# Fitting an antibody to a YHS domain, substitution by substitution

The surface this antibody Fv covers runs from a helical stretch rich in lysine and arginine to the neighbouring loops and strands. It belongs to a YHS domain-containing protein from an Eisenbacteria bacterium. Every structure and binding outcome here comes from computation, with nothing measured at the bench.

Target sequence: MEVTLRDPVYPGRVASYDSGLRLFLNQEAYFFSSKESKRRFLADPTRYSGPLTDPVTQKRFQPTPRSPRVDFRGRTYFFESDLTKRQFQTTPTTYYVRRET

Starting design: VH: DVQLQESGPSLVKPSQTLSLTCSVTGDSITSLDWSWIRKFPGNRLEYMGYVDILGFTSYNPSLKSRISITRDTSKNQYYLDLNSVTTEDTATYYCANDEGEYWGQGTLVTVSA VL: DIVLTQSPATLSVTPGNSVSLSCRASQSVGKSLHWYQQKSHESPRLLIKAASTLMSGIPSRFSGSGSGTDFTLSINSVETEDFGMYFCQQDYTSNDTFGGGTKLEIK

Structure prediction before any mutation:
């Protein structure tokens, strides 16, 4: 069964399954219709991401450009607060999203 | 204002790893996507892959098991490692931002016994 | 992978005449098709972005058109400095590809 995903930058477009046209934030995966769409997302990710789940508190929040963030093991994490960012950085293996292999 | 410069060896022996550095000035390496492109004898250009502003990489499938692109944001540099080279990897190697606005001068790497 | 086929392979032109260079993609790339000039011993130079957007500092005699699979680079009134190689490149997918190039020779 084919799952149809929509491009988060251009919601009227169907996203590609091209592995180079995807990225991960927190628990979310994003797929893009083109490299141009992915570039636009990356220039302003909190504009297009939608709500995210704080990896420490597990609460949903709307990220902003000022939201704290950290990269860990190939995934970018946004946080609702500096406190939860610091808690994550203290013991990242407690909170990180495990990749499927 | 953005300037790129490739550095590394000009001669590499077969089966070794080709390692190149791109030094970026005039902007933070985290502001753009960065790529490696090579030009073979005979004027054929080949895109090798890129690293994006979040550090995610994507590689040309023909190079998949041999290539690694990495960056060091504290040094404002990004790197190419190409393993197990053969004479067919002889080319001029360019670093560039992925949208092609800024290019290094290119560095010829010869793979020869 | 998306194959870009450029034609002609070589184009000889008298200065002052106009030329068009063709690039055809094996599948649609929308407008994600770019044109580069490369002269001997130089790095590629981006001329046209996104099929038709002229880059800053590029002479207005250069223009681009097309979308999908068929693209054209036009040079109005070719000058001797225009001699060199011209490449098209797509970046619609994550694996960019280049055309084989057109060599522009001044007749």
């Amino acid at each position: 069964m084919e799952v149809t995903l929509r491009d988060p930058v251009y919601p009227g477009r169907v996203a590609s399954y091209d592995s180079g046209l995807r990225l991960f934030l927190n628990q979310e995966a994003y797929f893009f219709s083109s490299k141009e769409s992915k570039r636009r997302f990356l220039a302003d990710p909190t504009r297009y991401s939608g709500p995210l789940t704080d990896p420490v508190t597990q609460k949903r929040f709307q990220p902003t450009p000022r939201s704290p963030r950290v990269d860990f093991r190939g995934r970018t994490y946004f946080f609702e607060s500096d406190l939860t960012k610091r808690q994550f950085q203290t013991t990242p293996t407690t909170y990180y999203v495990r990749r499927e292999t | 204002d953005v300037q790129l410069q490739e550095s590394g060896p000009s001669l590499v022996k077969p089966s070794q790893t080709l390692s190149l550095t791109c030094s970026v000035t005039g902007d933070s390496i985290t502001s753009l996507d960065w790529s490696w492109i090579r030009k073979f004898p005979g004027n054929r250009l080949e895109y090798m892959g890129y690293v994006d502003i979040l550090g995610f990489t994507s590689y040309n499938p023909s190079l998949k098991s041999r290539i690694s692109i990495t960056r060091d944001t504290s040094k404002n540099q990004y790197y190419l490692d190409l393993n197990s080279v053969t004479t067919e990897d002889t080319a001029t190697y360019y670093c560039a931002n992925d949208e092609g606005e800024y290019w290094g001068q290119g560095t010829l790497v010869t793979v020869s016994a | 992978d998306i194959v870009l086929t450029q034609s002609p392979a070589t184009l000889s032109v008298t200065p002052g005449n106009s030329v068009s260079l063709s690039c055809r993609a094996s599948q649609s790339v929308g407008k994600s098709l770019h044109w580069y000039q490369q002269k001997s011993h130089e790095s590629p130079r981006l001329l046209i972005k996104a099929a038709s957007t002229l880059m800053s500092g590029i002479p207005s005699r250069f223009s681009g058109s097309g979308s999908g699979t068929d693209f054209t680079l036009s040079i109005n009134s070719v000058e001797t400095e225009d001699f060199g190689m011209y490449f098209c490149q797509q970046d619609y997918t994550s694996n960019d590809t280049f055309g084989g190039g057109t060599k522009l020779e001044i007749k």

Binder residues are marked VH or VL, and unmarked residues belong to the target. Numbering is sequential along each chain, without an antibody numbering scheme.

In the starting model, VH D52, VH D98, VL D91 and VL D96 form salt bridges with the target's K35, K38 and R39, while VH I53 and VH L54 rest on L42. This is the first running best.

## Design 1: VH D52E

Does VH D52E bring about stronger binding than the running best?

Prediction: No, binding weakens.

In CDR-H2, aspartate pairs with K38 and touches L42. Glutamate keeps only the L42 contact, and VH Y50 loses its hydrogen bond to the G20 backbone. The charge is unchanged, so the extra methylene probably misplaces the carboxylate.

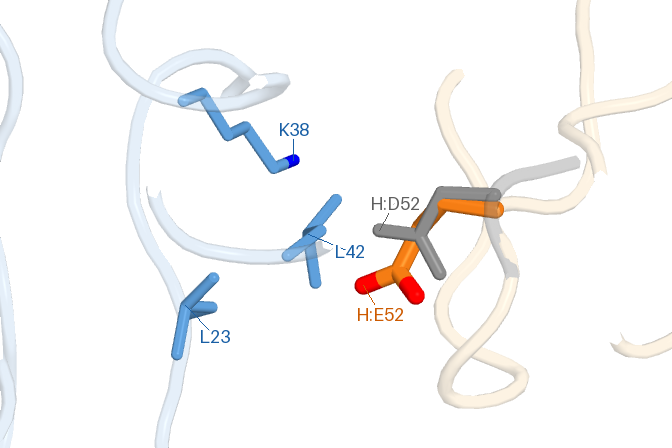
VH D52E beside target L23, K38 and L42, with the old side chain gray, the new one orange and target residues blue. Here and below, any dashes link polar atoms that lie close in one sampled model; some don't hold up in repeat predictions, and the text doesn't count them.

## Design 2: VL T93P

How does VL T93P stack up against the running best on binding?

Prediction: Far behind it.

This CDR-L3 threonine only grazes D18 and K35, yet with proline the model cannot place the binder reliably. Such faint contacts do not explain the drop. Proline restricts the backbone, which may disturb the loop in this setting.

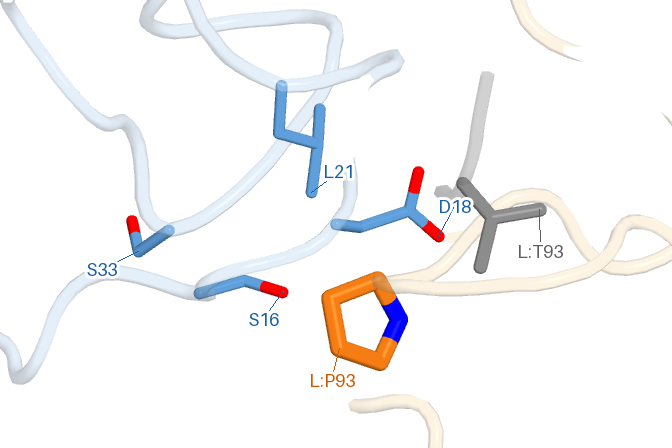
VL T93P with target S16, D18, L21 and S33.

## Design 3: VH Y50R

What happens to affinity when VH Y50R is introduced?

Prediction: Affinity falls sharply.

The CDR-H2 tyrosine lies against K35 and hydrogen-bonds to K38 and the G20 backbone. Arginine yields no dependable binding arrangement, plausibly because it removes the ring and brings positive charge close to the lysines.

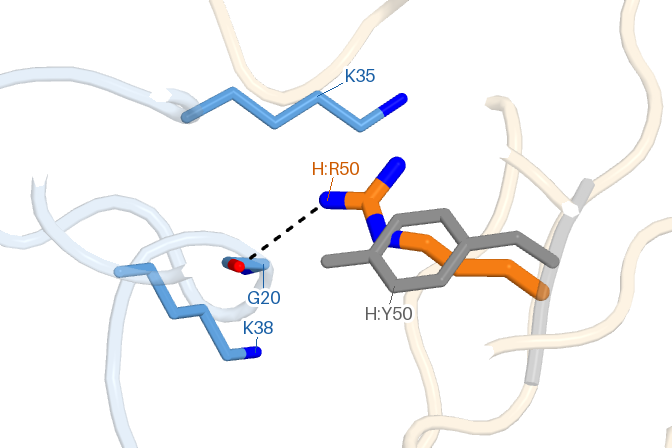
VH Y50R with target G20, K35 and K38.

## Design 4: VH D52S

How does VH D52S compare with the running best in affinity?

Prediction: It falls well short.

Serine cannot reproduce aspartate's salt bridge with K38, and the modelled complex becomes uncertain. Together with the glutamate result, this suggests that both charge and reach matter here.

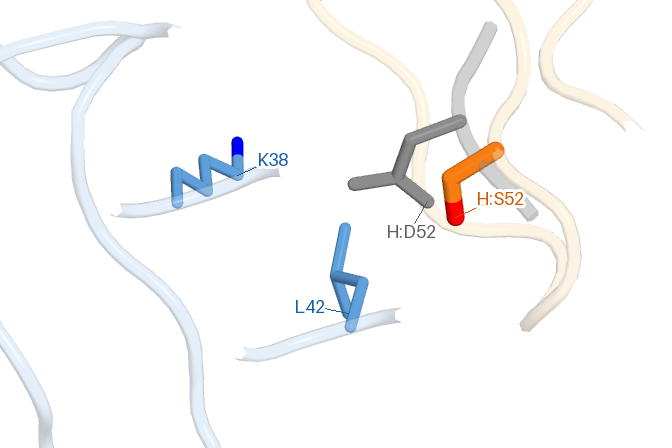
VH D52S with target K38 and L42.

## Design 5: VL Y92H

Does VL Y92H strengthen binding?

Prediction: No, it about matches the running best, which stays in place.

Histidine gives up this CDR-L3 tyrosine's packing against S34 but keeps the backbone-to-backbone hydrogen bond with K35. At this stage, the main chain seems to matter more than the choice of ring.

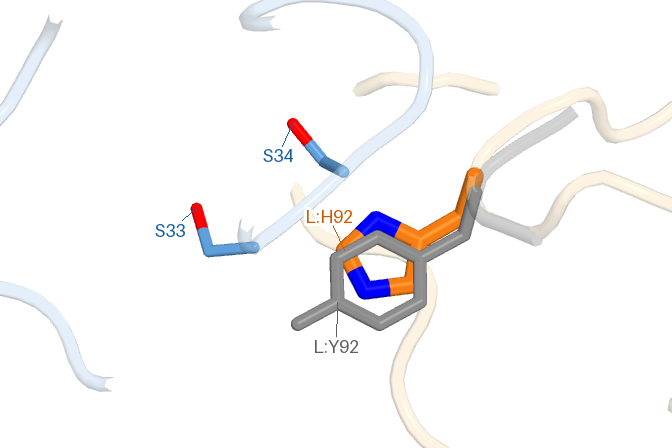
VL Y92H with target S33 and S34.

## Design 6: VH L54R

Where does VH L54R stand against the running best?

Prediction: Far behind it.

Leucine in CDR-H2 makes a hydrophobic contact with L42. With arginine, no convincing complex emerges. A charged group is probably a poor partner for this greasy spot.

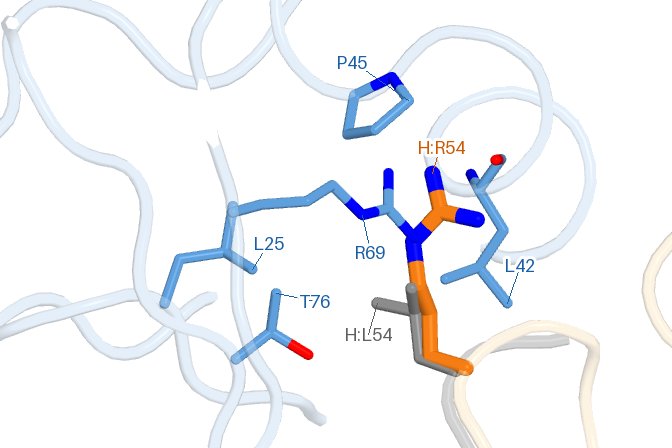
VH L54R laid onto the earlier design's pose, with target L25, L42, P45, R69 and T76.

## Design 7: VH D98E

What does VH D98E do to affinity?

Prediction: Affinity falls.

This CDR-H3 aspartate bridges both K35 and R39. Glutamate retains the charge, but the binder's placement becomes doubtful. As at VH position 52, the shorter acid appears to fit better.

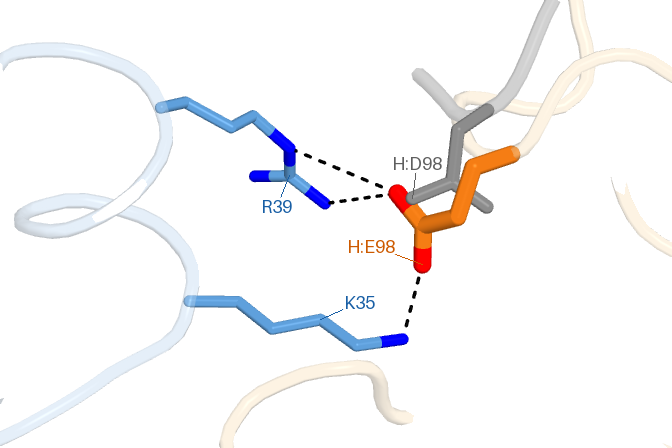
VH D98E with target K35 and R39.

## Design 8: VH I53R

How does the affinity of VH I53R compare with that of the running best?

Prediction: It outperforms the running best and takes its place.

Both isoleucine and arginine pack against L42 from CDR-H2, so the contacts do not explain the gain. Arginine's hydrocarbon stem may preserve the packing while its charged tip stays in water.

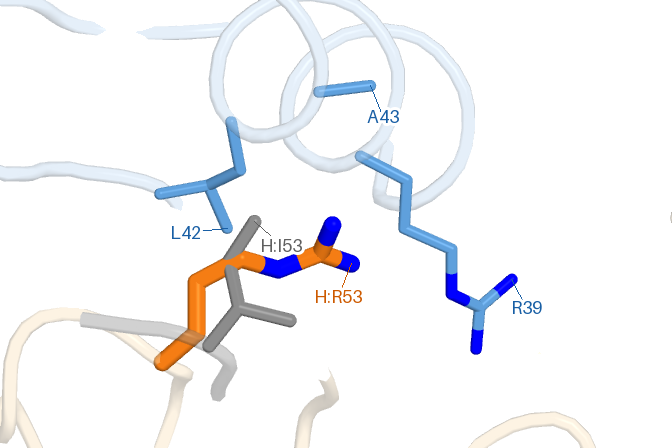
VH I53R with target R39, L42 and A43.

## Design 9: VL D91A

Does VL D91A lead to tighter binding?

Prediction: No, binding weakens.

The CDR-L3 aspartate forms a salt bridge with R39, whereas alanine merely brushes K35. Losing an acid beside this positive surface is the likely cost.

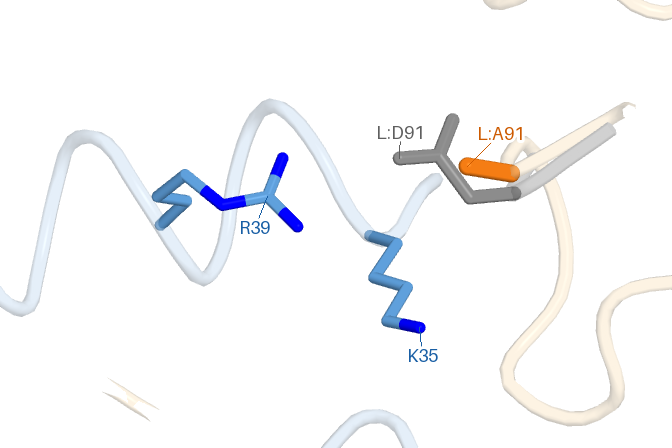
VL D91A with target K35 and R39.

## Design 10: VH Y50S and VL D91T/T93V/D96G

How does VH Y50S with VL D91T/T93V/D96G stack up on binding?

Prediction: Far behind the running best.

VH S50 and VL G96 make no lasting contact, giving up the tyrosine's interactions and a salt bridge to K35. VL T91 loses the R39 salt bridge, and VL V93 remains marginal. The framework residue VH Y47 also loses its hydrogen bond to K35. Much of the grip on that lysine disappears, though no single substitution can be blamed.

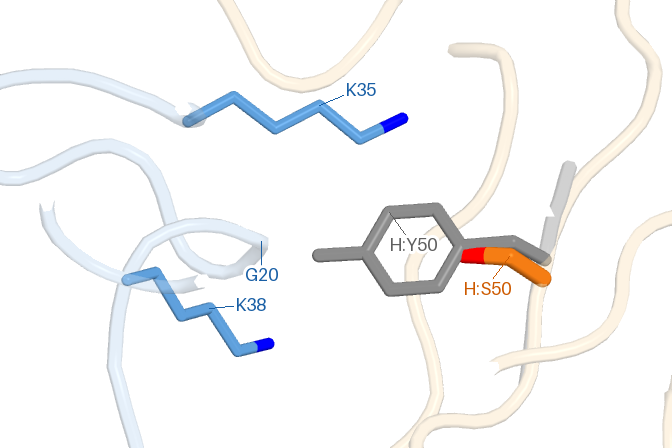
VH Y50S with target G20, K35 and K38.

## Design 11: VH F56Q

What happens to affinity with VH F56Q?

Prediction: Affinity rises, making this the running best.

Phenylalanine in CDR-H2 rests on L23 and F24. Glutamine still touches L23 and adds hydrogen bonds to T76 and the F24 backbone. Its amide suits a strand with available polar groups.

Elsewhere, the VH L54 backbone bonds to T76 and VH R71 pairs with the target's D71. These gains appear to outweigh the loss of the bond from VH Y50 to G20.

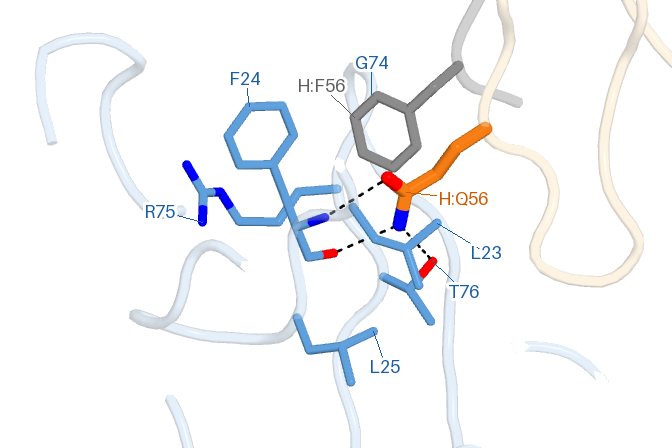
VH F56Q with target L23, F24, L25, G74, R75 and T76.

## Design 12: VL T93P

With VH I53R/F56Q in place, how does VL T93P compare in affinity?

Prediction: It falls short of the running best.

Threonine barely reaches K35, while proline makes a backbone hydrogen bond to it. However, VL Y92 loses its own backbone bond to K35, and both VH L54 and VH Q56 lose their bonds to T76. A local change seems to shift the fit across the interface.

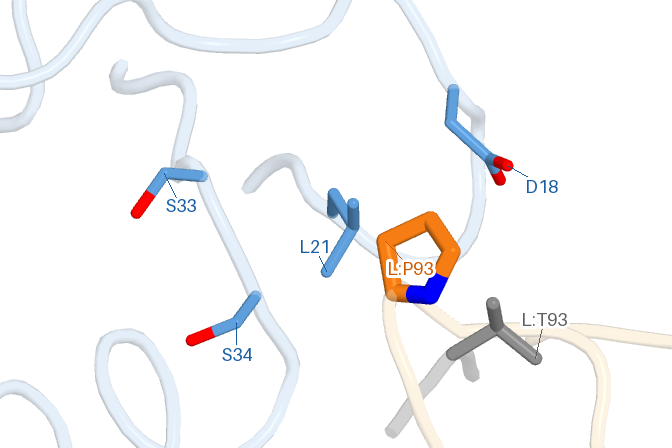
VL T93P with target D18, L21, S33 and S34.

## Design 13: VH Y50L/D52R/L54V and VL Y92V

Does VH Y50L/D52R/L54V with VL Y92V bring stronger binding?

Prediction: No, binding weakens greatly.

Beforehand, VH Y50 engages K35 and K38, VH D52 touches L42, VH L54 contacts L23, L42 and T76, and VL Y92 meets S34 and K35. Afterwards, the model finds no trustworthy placement. Smaller side chains and a charge reversal near K38 could all contribute, but their effects cannot be separated.

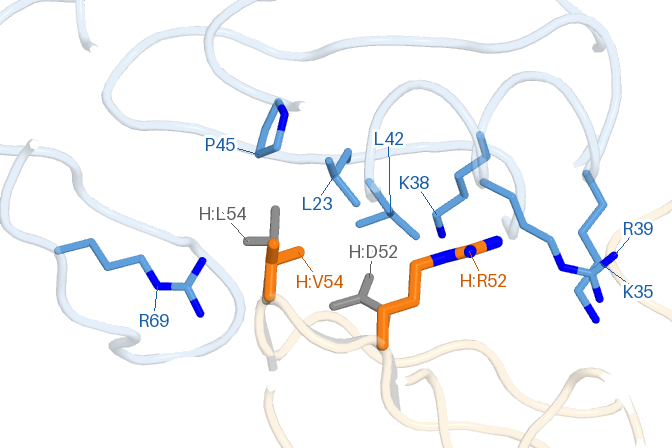
VH L54V/D52R laid onto the earlier design's pose, with target L23, K35, K38, R39, L42, P45 and R69.

## Design 14: VH D33E

How does VH D33E fare against the running best?

Prediction: It lands behind.

The CDR-H1 aspartate skims R39 and L42. Glutamate packs onto L42, and VH R53 gains contact with A43. But VH L54 and VH Q56 both leave L23, and VH L54 loses its backbone bond to T76. Contact with the helix seems to come at the expense of the strands.

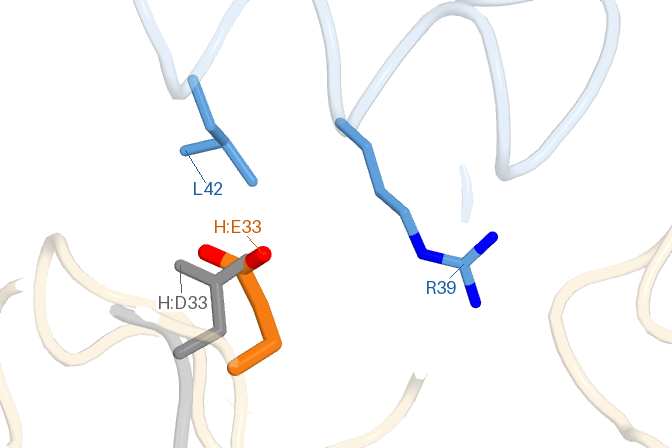
VH D33E with target R39 and L42.

## Design 15: VH D33E/L54F/E99Q and VL T93P

What happens to affinity when VH D33E/L54F/E99Q and VL T93P arrive together?

Prediction: Affinity rises, and this becomes the running best.

Where leucine touches L23 and L42 and bonds to T76, VH F54 spreads across L23, L25, L42, P45, R69 and T76. VH E33 stays peripheral, and VH Q99 in CDR-H3 packs on R39 as glutamate does. VL P93 gains a backbone hydrogen bond to S16.

VH Y50 recovers its bond to G20, and VH D52 packs against K38. In exchange, VH D98 and VL D91 lose their salt bridges to R39, and VL Y92 loses its backbone bond to K35.

The broad aromatic contact is an attractive explanation, but VH L54F is never tested alone. VH D33E and VL T93P each lower predicted binding by themselves, so the credit belongs to the combination.

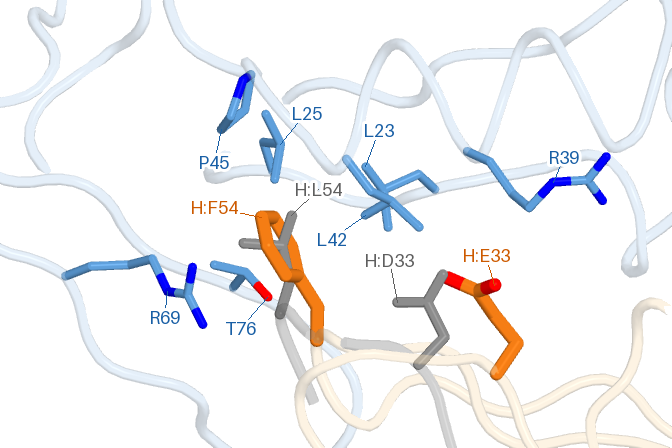
VH L54F/D33E with target L23, L25, R39, L42, P45, R69 and T76.

## Design 16: VH R53Y/S58N and VL Y92F/S94R

How does VH R53Y/S58N with VL Y92F/S94R compare in affinity?

Prediction: It falls far short of the running best.

Before these substitutions, VH R53 packs on L42, VH S58 in CDR-H2 bonds to S19 and the G20 backbone, and VL S94 grazes D18. VL Y92 now bonds to the V14 backbone and lies against S16, L21 and S33. The variant has no reliable docked arrangement. Removing hydroxyls and adding bulk near the target's loop may be responsible, though no substitution is isolated.

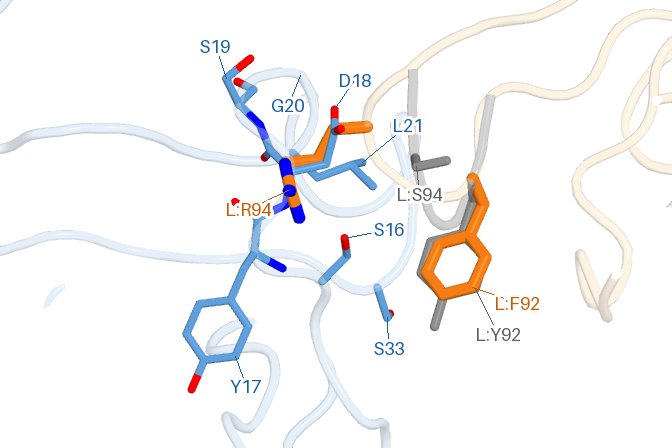
VL Y92F/S94R laid onto the earlier design's pose, with target S16, Y17, D18, S19, G20, L21 and S33.

## What this target wants

Design 15 is the best overall, carrying VH D33E/I53R/L54F/F56Q/E99Q and VL T93P. Its predicted binding is far better than the start's, and its interface is modelled with confidence.

Final design: VH: DVQLQESGPSLVKPSQTLSLTCSVTGDSITSLEWSWIRKFPGNRLEYMGYVDRFGQTSYNPSLKSRISITRDTSKNQYYLDLNSVTTEDTATYYCANDQGEYWGQGTLVTVSA VL: DIVLTQSPATLSVTPGNSVSLSCRASQSVGKSLHWYQQKSHESPRLLIKAASTLMSGIPSRFSGSGSGTDFTLSINSVETEDFGMYFCQQDYPSNDTFGGGTKLEIK

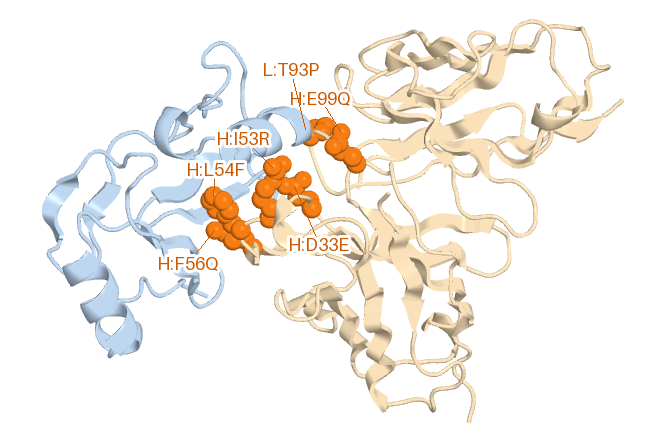
The whole final complex, with the target pale blue, the binder pale orange and side chains that differ from the start as orange spheres.

The predictions favor short acids facing the target's lysines: VH D52 for K38, and VH D98 and VL D96 for K35. Tyrosine at VH 50 ties both lysines to the G20 loop. Salt bridges to R39 appear more negotiable, since the best design does without them.

Around L42 and the adjacent strands, the models favor a hydrophobic residue at VH 54, phenylalanine in the best combination, flanked by arginine at VH 53 and a hydrogen-bonding glutamine at VH 56. VH S58 and VL Y92, along with the CDR-L3 backbone, hold the loop from V14 to L21.

The predictions argue against arginine at VH 50 or 54, lengthening the acids at VH 52 or 98, and stripping acids from VH 52 or VL 91. They support VH D33E and VL T93P only within the combination that includes VH L54F/E99Q.